Interviewer: The target is a CoA-binding domain-containing protein from Actinomycetota: MSIFVDADTRVVYQGLTGSQGRYYGLLNRDYGTQVVAGTNPRKAGTDVDGIPVYASVTEAVAETGATASCIFIPAPGVRDAVLEAAEGGVEFIVAITEGVPAHDEAEFYNPL

The starting nanobody, numbered sequentially along its chain, is: EVQLVESGGRLVRTGGSLRLSCAASGRVADITFVGWFRQAPGKEREVVAAIEFKSGDTWHADFVKGRFTISRDNAKNTVYLQMNSLKPEDTAVYYCAARLLLALNLYRIYWGQGTQVTVSS

The two are predicted to dock like this:
Amino acid sequence: MSIFVDADTRVVYQGLTGSQGRYYGLLNRDYGTQVVAGTNPRKAGTDVDGIPVYASVTEAVAETGATASCIFIPAPGVRDAVLEAAEGGVEFIVAITEGVPAHDEAEFYNPL
Amino acid sequence: EVQLVESGGRLVRTGGSLRLSCAASGRVADITFVGWFRQAPGKEREVVAAIEFKSGDTWHADFVKGRFTISRDNAKNTVYLQMNSLKPEDTAVYYCAARLLLALNLYRIYWGQGTQVTVSS
């Protein structure tokens, strides 16, 4: 399932502080995914169970070396989140579509 | 994979106009978005405008609204940035980037080499 993302990929979660992002971010981290950062401009400087939260993808990439973003931003903000991820320099983007449970998508990124 | 080649950057006077081109080749059918980004010396890269290929929807950053327009020529696989009312603060290297769909919900970003725009006062 992880055709373009492997166990060594360092991932930033845009929306880690939201209920879905928190749930799946911690689940995947506990399964072995390198969830190295979250972003939330209103909660920068906090953490989610030890995962640091930055104001932006640009900052998260600078601090952690993330190369992929996983987007848990509600649909009205998805375009802006994609543009922010590209601006921050990630190579890969996972954009969970509105209405698709993030649980089903999370299995794409767990190590075997 | 996709290759992107920007062109059209040059020196222009304040108040002038310029059109940038981003020509795409390779797996162009998988492109979902193209964006124009810029980076001025000593500054972080910032998004300028974007176009979604399926819907044709466009987006422009507030600092360029009314002055810059992104557009697309599907027949030539080329995206343009029309830049009017240019200011010295628009001086930067301009890059295009394409987002390609690789698999369900998985995308990859490809970048062009950049084209220099210089706006003299």
């Amino acid at each position: 399932m992880s055709i373009f993302v492997d166990a060594d990929t360092r991932v930033v979660y845009q929306g880690l502080t939201g209920s879905q992002g928190r749930y799946y971010g911690l689940l995947n981290r506990d399964y072995g995914t390198q969830v190295v950062a979250g972003t939330n401009p209103r909660k920068a400087g906090t953490d989610v169970d030890g995962i640091p939260v930055y104001a932006s993808v640009t900052e998260a990439v600078a601090e952690t070396g993330a190369t992929a973003s996983c987007i848990f931003i509600p649909a009205p903000g998805v375009r802006d989140a994609v543009l922010e991820a590209a601006e921050g320099g990630v190579e890969f983007i996972v954009a969970i579509t509105e209405g698709v449970p993030a649980h089903d998508e999370a299995e794409f990124y767990n190590p075997l | 994979e996709v290759q992107l080649v920007e062109s059209g950057g040059r020196l222009v006077r304040t108040g002038g106009s310029l059109r940038l081109s981003c020509a795409a080749s390779g797996r162009v059918a998988d492109i979902t978005f193209v964006g124009w980004f810029r980076q001025a010396p000593g500054k972080e890269r910032e998004v300028v405008a974007a176009i979604e290929f399926k819907s044709g929807d466009t987006w422009h950053a507030d600092f360029v609204k009314g002055r810059f327009t992104i557009s697309r020529d599907n027949a030539k696989n080329t995206v343009y940035l029309q830049m009017n009312s240019l200011k010295p603060e628009d001086t930067a290297v301009y890059y295009c980037a394409a987002r390609l769909l690789l698999a369900l919900n998985l995308y990859r970003i490809y970048w062009g080499q950049g084209t220099q725009v210089t706006v003299s006062s």

Designer: All structures and outcomes here are computed predictions, with no experiment to confirm them.

Interviewer: What happens with L104P, in the binder's CDR3 loop?

Designer: Leu104 only brushes the target's Glu105 and Phe108. The variant is far inferior by the score and has no reliable pose. With so little contact to lose, the likely cause is proline restricting the loop's backbone.

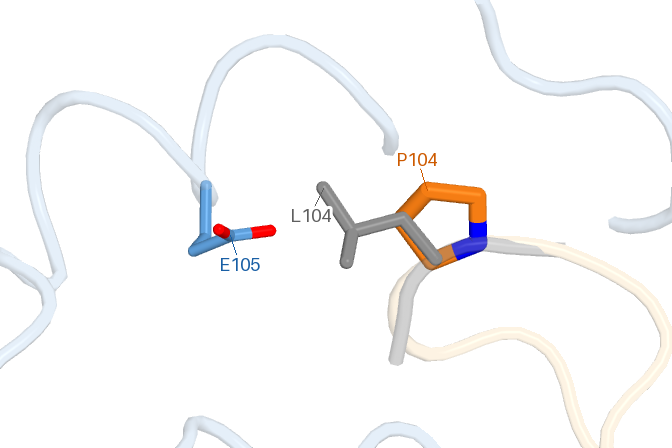
L104P is overlaid on the earlier pose, with the old side chain gray, the new one orange and target Glu105 blue. Here and below, any dashes link polar atoms that lie close in one sampled model; the text goes by what most predictions agree on, which may be fewer bonds.

Interviewer: And N105G, next door?

Designer: Asn105 rests against target Ala95, shares a backbone hydrogen bond with it, and also hydrogen-bonds to target Glu105. By the score, glycine is inferior. The binder's placement becomes uncertain, perhaps because this design depends on the asparagine's side-chain contacts.

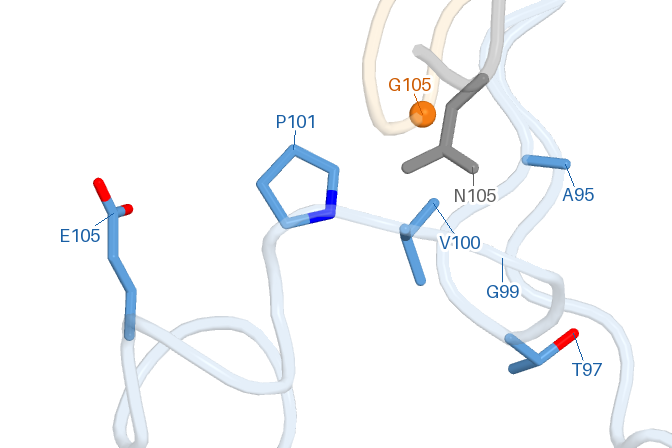
N105G is shown with target Ala95, Thr97 and Glu105.

Interviewer: How does R99W fare, earlier in CDR3?

Designer: Arg99 lies against Val82 on a target helix. Tryptophan is far inferior by the score. No dependable pose emerges, and its rigid double ring may be too bulky for the space.

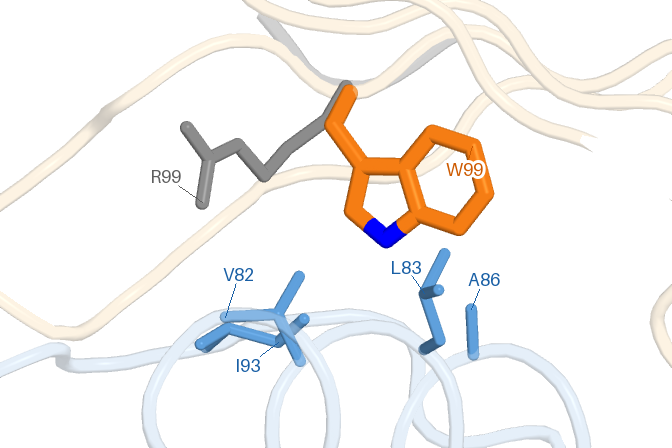
R99W is overlaid on the earlier pose beside target Val82, Leu83, Ala86 and Ile93.

Interviewer: What about A50P in CDR2?

Designer: Ala50 touches the target's Leu83. This mutation is inferior by a wide margin on the score, leaving the complex uncertain. Proline lacks a backbone amide hydrogen and may disturb the nanobody's strand here.

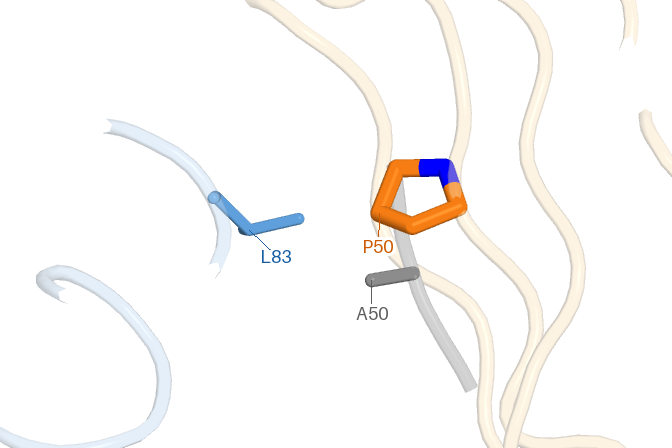
A50P is shown with target Leu83.

Interviewer: What does Y107I do in CDR3?

Designer: Tyr107 pairs its backbone with target Ile93 and packs against both that residue and Ala95. The score puts isoleucine as far inferior. There is no trustworthy pose to inspect, but a short, branched side chain may not replace the ring's broad surface.

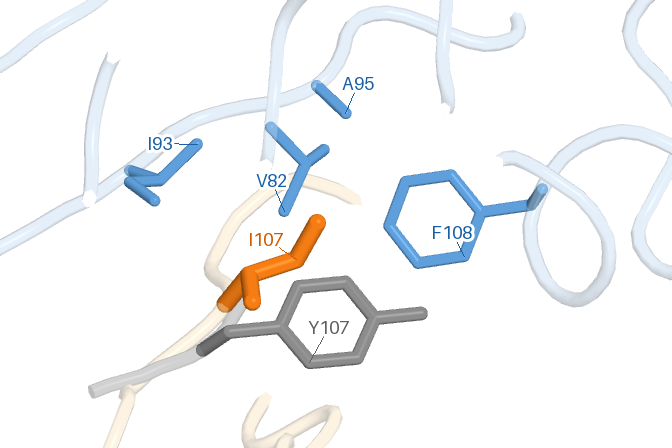
Y107I appears among target Val82, Ile93, Ala95 and Phe108.

Interviewer: The working design is still the start. What about R99L?

Designer: This replaces the arginine lying on target Val82. It is superior by the score and becomes the working design. Leu99 only grazes target Val82 and Ile93. Binder Glu44 and Ile109 gain contacts with target Thr58 and Val90 respectively, while binder Leu102 and Asn105 lose their packing on target Phe92 and Ala95. An uncharged side chain of moderate size plausibly suits this nonpolar patch.

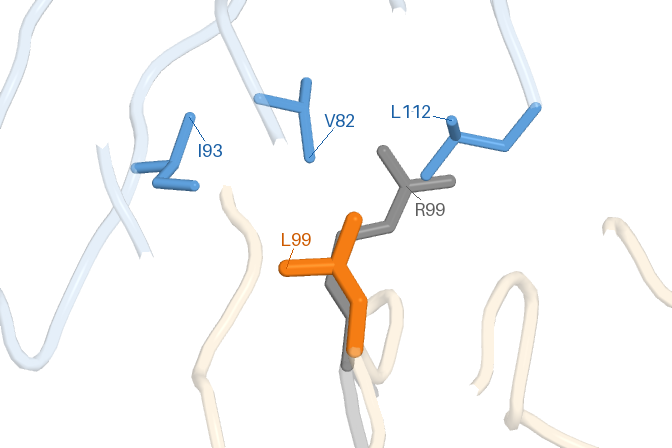
R99L is shown with target Val82, Ile93 and Leu112.

Interviewer: With Leu99 in place, how does Y107G compare?

Designer: Tyr107 still bonds to the backbone of target Ile93 and leans on Ala95. Glycine is far inferior by the score, with no settled pose. Removing the ring probably costs packing and loosens the paired backbone.

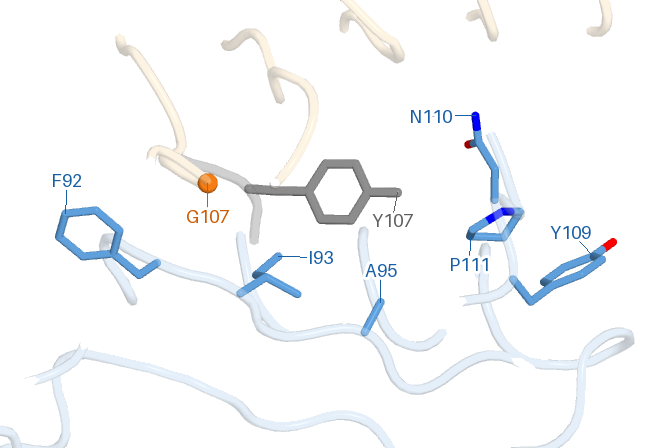
Y107G is overlaid on the earlier pose near target Phe92, Ile93 and Ala95.

Interviewer: And L99K?

Designer: Leu99 is in light contact with target Val82 and Ile93. By the score, lysine is greatly inferior, and the binder cannot be placed reliably. A charge beside these nonpolar residues is probably costly, which also fits leucine outranking arginine.

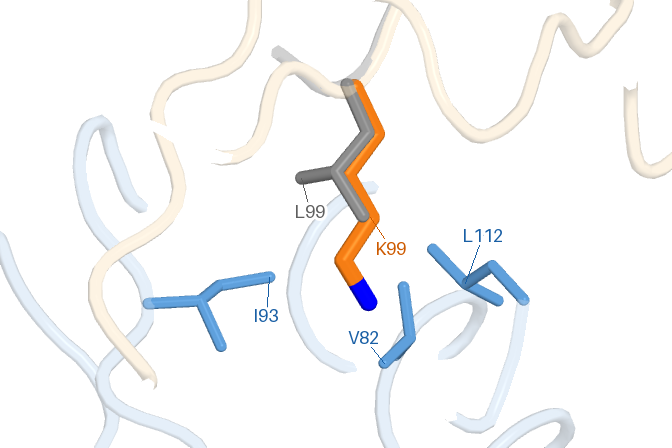
L99K is overlaid on the earlier pose beside target Val82, Ile93 and Leu112.

Interviewer: What comes of R108V in CDR3?

Designer: Arg108 lies along target Glu91 and Phe92, forming a salt bridge with the glutamate. The variant is inferior by the score. Valine touches target Ile3 and Phe92, but the bridge disappears, as does binder Leu106's contact with target Phe4. The lost charge pairing is the likeliest cost.

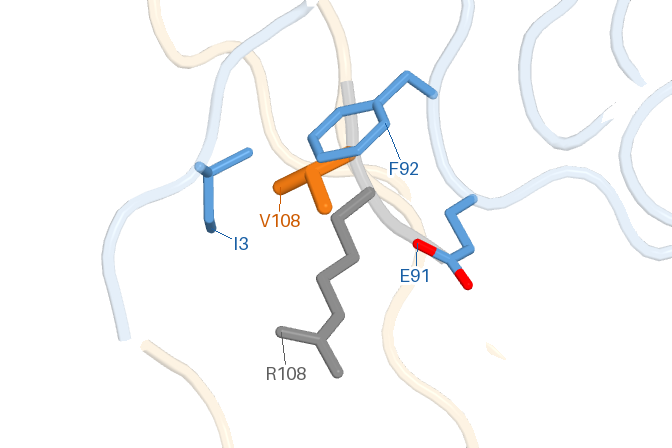
R108V is shown with target Ile3, Glu91 and Phe92.

Interviewer: This step applies N105G to the design carrying Leu99. How does it rank?

Designer: Here Asn105 has only its backbone hydrogen bond to target Ala95. Glycine is superior by the score and joins the working design. The bond persists and binder Leu102 regains target Phe92, though binder Glu44 and Leu106 lose target Thr58 and Phe4. Only R99L separates this from the earlier N105G step, so context matters: once the asparagine side chain is idle, glycine's flexibility may help the loop settle.

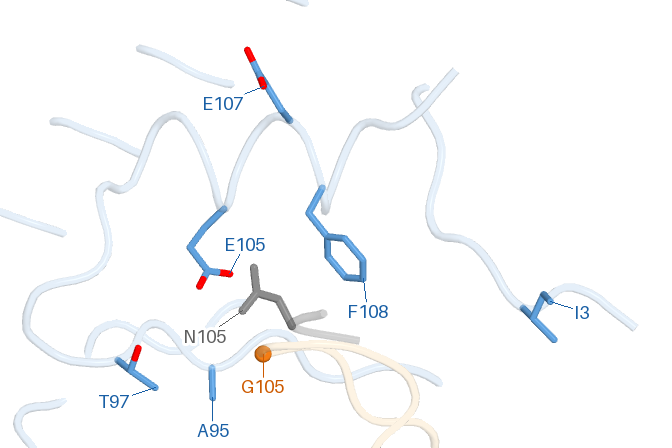
N105G appears with target Ala95, Thr97, Glu105 and Phe108.

Interviewer: Back in CDR2, what about A50I?

Designer: Alanine's methyl group sits against target Leu83. Isoleucine proves far inferior by the score and yields no convincing pose. There is probably room for only a small side chain against this helix.

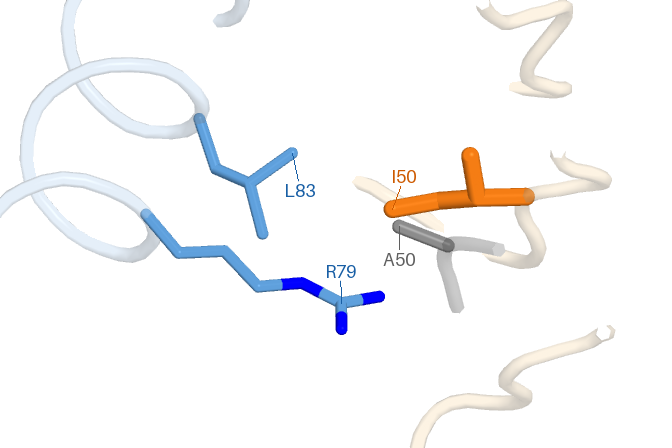
A50I is shown with target Arg79 and Leu83.

Interviewer: How does G105I do?

Designer: Gly105 contributes just the backbone bond to target Ala95. On the score, isoleucine is inferior. It keeps the bond and adds packing on target Val94 and Ile96, so the contacts do not explain the drop. Branching close to the backbone might strain the loop.

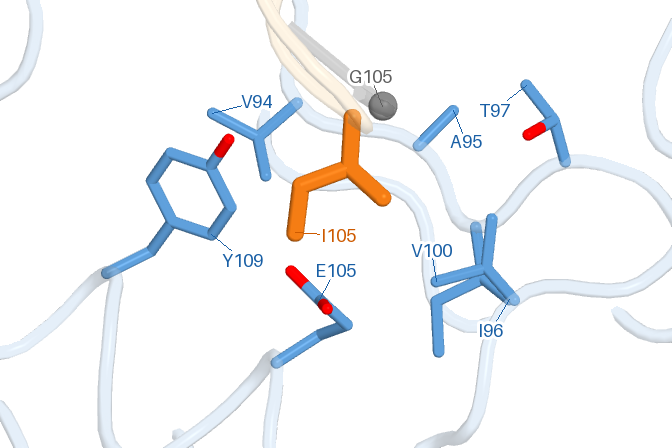
G105I appears beside target Val94, Ala95 and Ile96.

Interviewer: And L106A, one position along?

Designer: Leu106 nestles against target Phe92 and Phe108. Alanine is inferior by the score. It merely skims target Ile93 and Val94. Binder Glu44 and Leu102 pick up target Thr58 and Phe4, but that apparently cannot offset the lost packing on the aromatic rings.

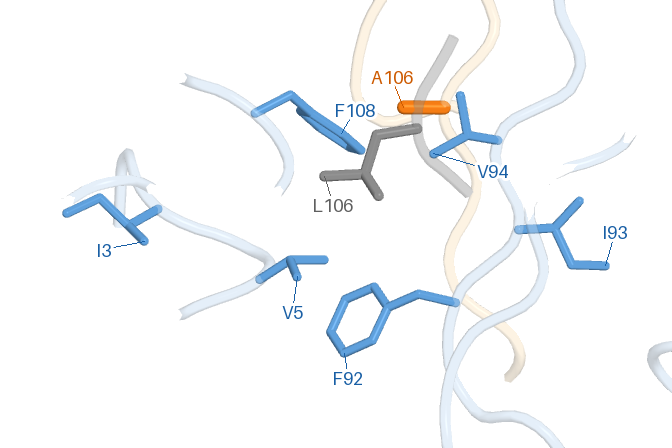
L106A is shown with target Phe92, Ile93, Val94 and Phe108.

Interviewer: What does G105Y give?

Designer: Again the glycine offers only its backbone bond to target Ala95. The two are about level by the score, so Gly105 stays. Tyrosine retains the bond and reaches target Ile96, Val100 and Phe108. A large side chain seems to fit, but its added contacts bring no clear benefit.

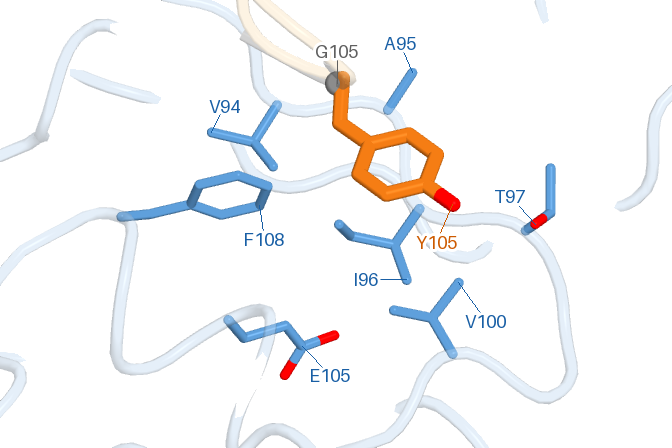
G105Y appears among target Ala95, Ile96, Val100 and Phe108.

Interviewer: What about L106I?

Designer: The leucine's partners are still target Phe92 and Phe108. Its isomer comes out inferior by the score. Isoleucine keeps target Phe108 but trades Phe92 for Phe4, suggesting that shape matters here as well as hydrophobicity.

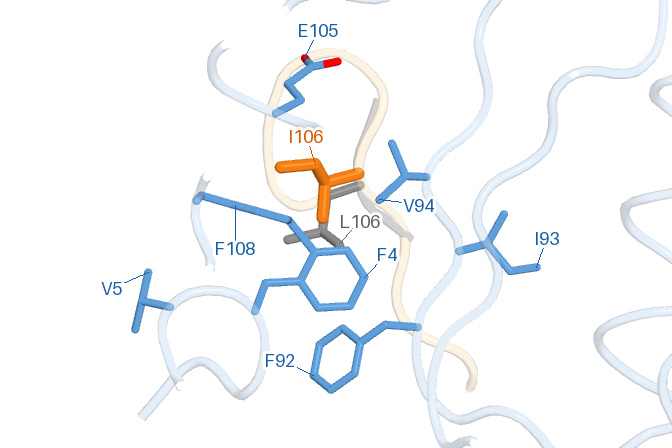
L106I is shown with target Phe4, Phe92 and Phe108.

Interviewer: Over in CDR1, how does F33L fare?

Designer: Phe33 rests on the target's helical Arg79. Leucine is superior by the score and is carried forward. It keeps that contact, while binder Glu52 gains a salt bridge to the same arginine. Binder Leu99 now packs against target Val82, and binder Leu106 eases off target Phe92. The smaller side chain may give the charged pair room to meet.

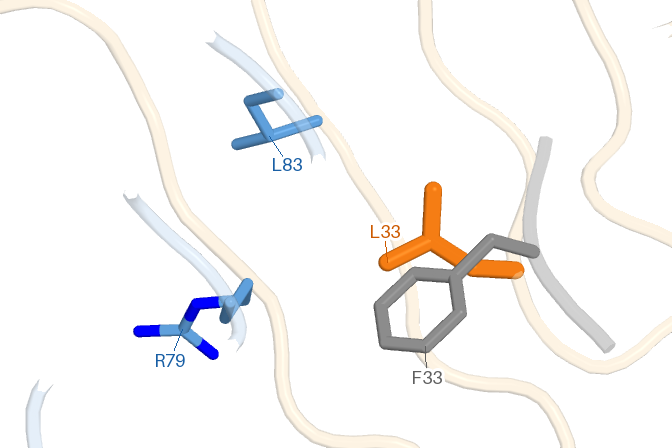
F33L appears beside target Arg79 and Leu83.

Interviewer: And the neighboring V34T?

Designer: Val34 has no consistent contact with the target. The score is essentially unchanged, and the working design keeps valine. Threonine makes no lasting contact either, although the pose shifts. This side chain probably contributes little to the interface.

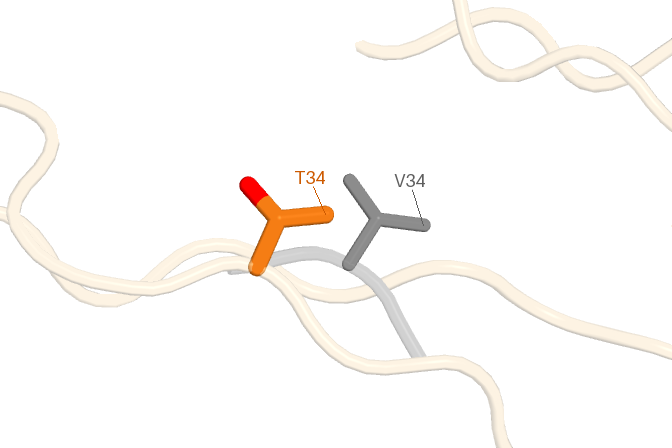
V34T is shown with no target residue close enough to draw.

Interviewer: What happens with L106Y in CDR3?

Designer: Leu106 now lightly touches target Val5, Phe92, Ile93 and Val94. By the score, tyrosine is inferior. It packs against target Val94, but its longer ring and polar hydroxyl may suit this nonpolar surface less well.

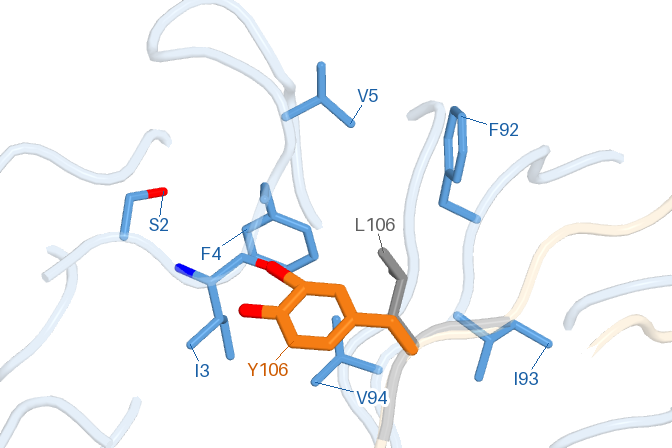
L106Y appears with target Val5, Phe92, Ile93 and Val94.

Interviewer: Which design ranks highest overall?

Designer: The one carrying F33L/R99L/N105G, which is far superior to the start by the score and has a confidently predicted interface: EVQLVESGGRLVRTGGSLRLSCAASGRVADITLVGWFRQAPGKEREVVAAIEFKSGDTWHADFVKGRFTISRDNAKNTVYLQMNSLKPEDTAVYYCAALLLLALGLYRIYWGQGTQVTVSS

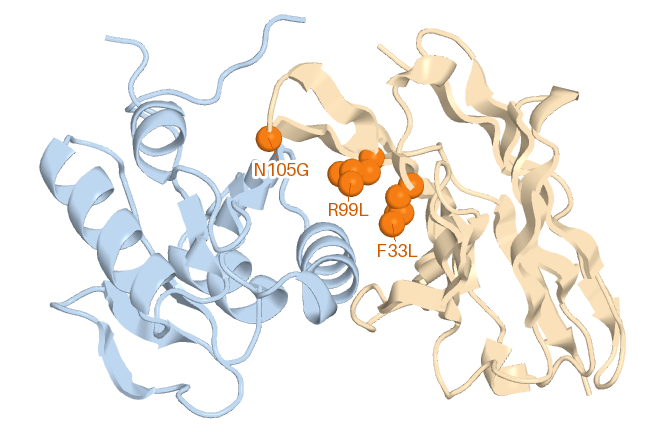
The whole complex shows the target in pale blue, the binder in pale orange and the F33L/R99L/N105G changes as orange spheres.

Interviewer: What does this target want from a binder?

Designer: The predictions favor a CDR3 that pairs with the target's backbone, joining binder Gly105, Tyr107 and Ile109 to target Ala95, Ile93 and Glu91. Along that stretch of the binder they favor leucine at 106, tyrosine's ring at 107 and arginine at 108 for the salt bridge to target Glu91. Glycine and tyrosine serve about equally at 105 when binder Leu99 is present.

Against the target's helix, they favor a small alanine at binder position 50 and leucines at 33 and 99, with binder Glu52 pairing with target Arg79. Binder Phe37, Val47, Trp59 and Trp111 also cover this helix, though no step varies them.

They disfavor proline at binder positions 50 and 104, isoleucine at 50 and 105, positive charge or tryptophan at 99, and giving up Leu106, Tyr107 or Arg108. Extra contacts alone do not ensure better predicted binding.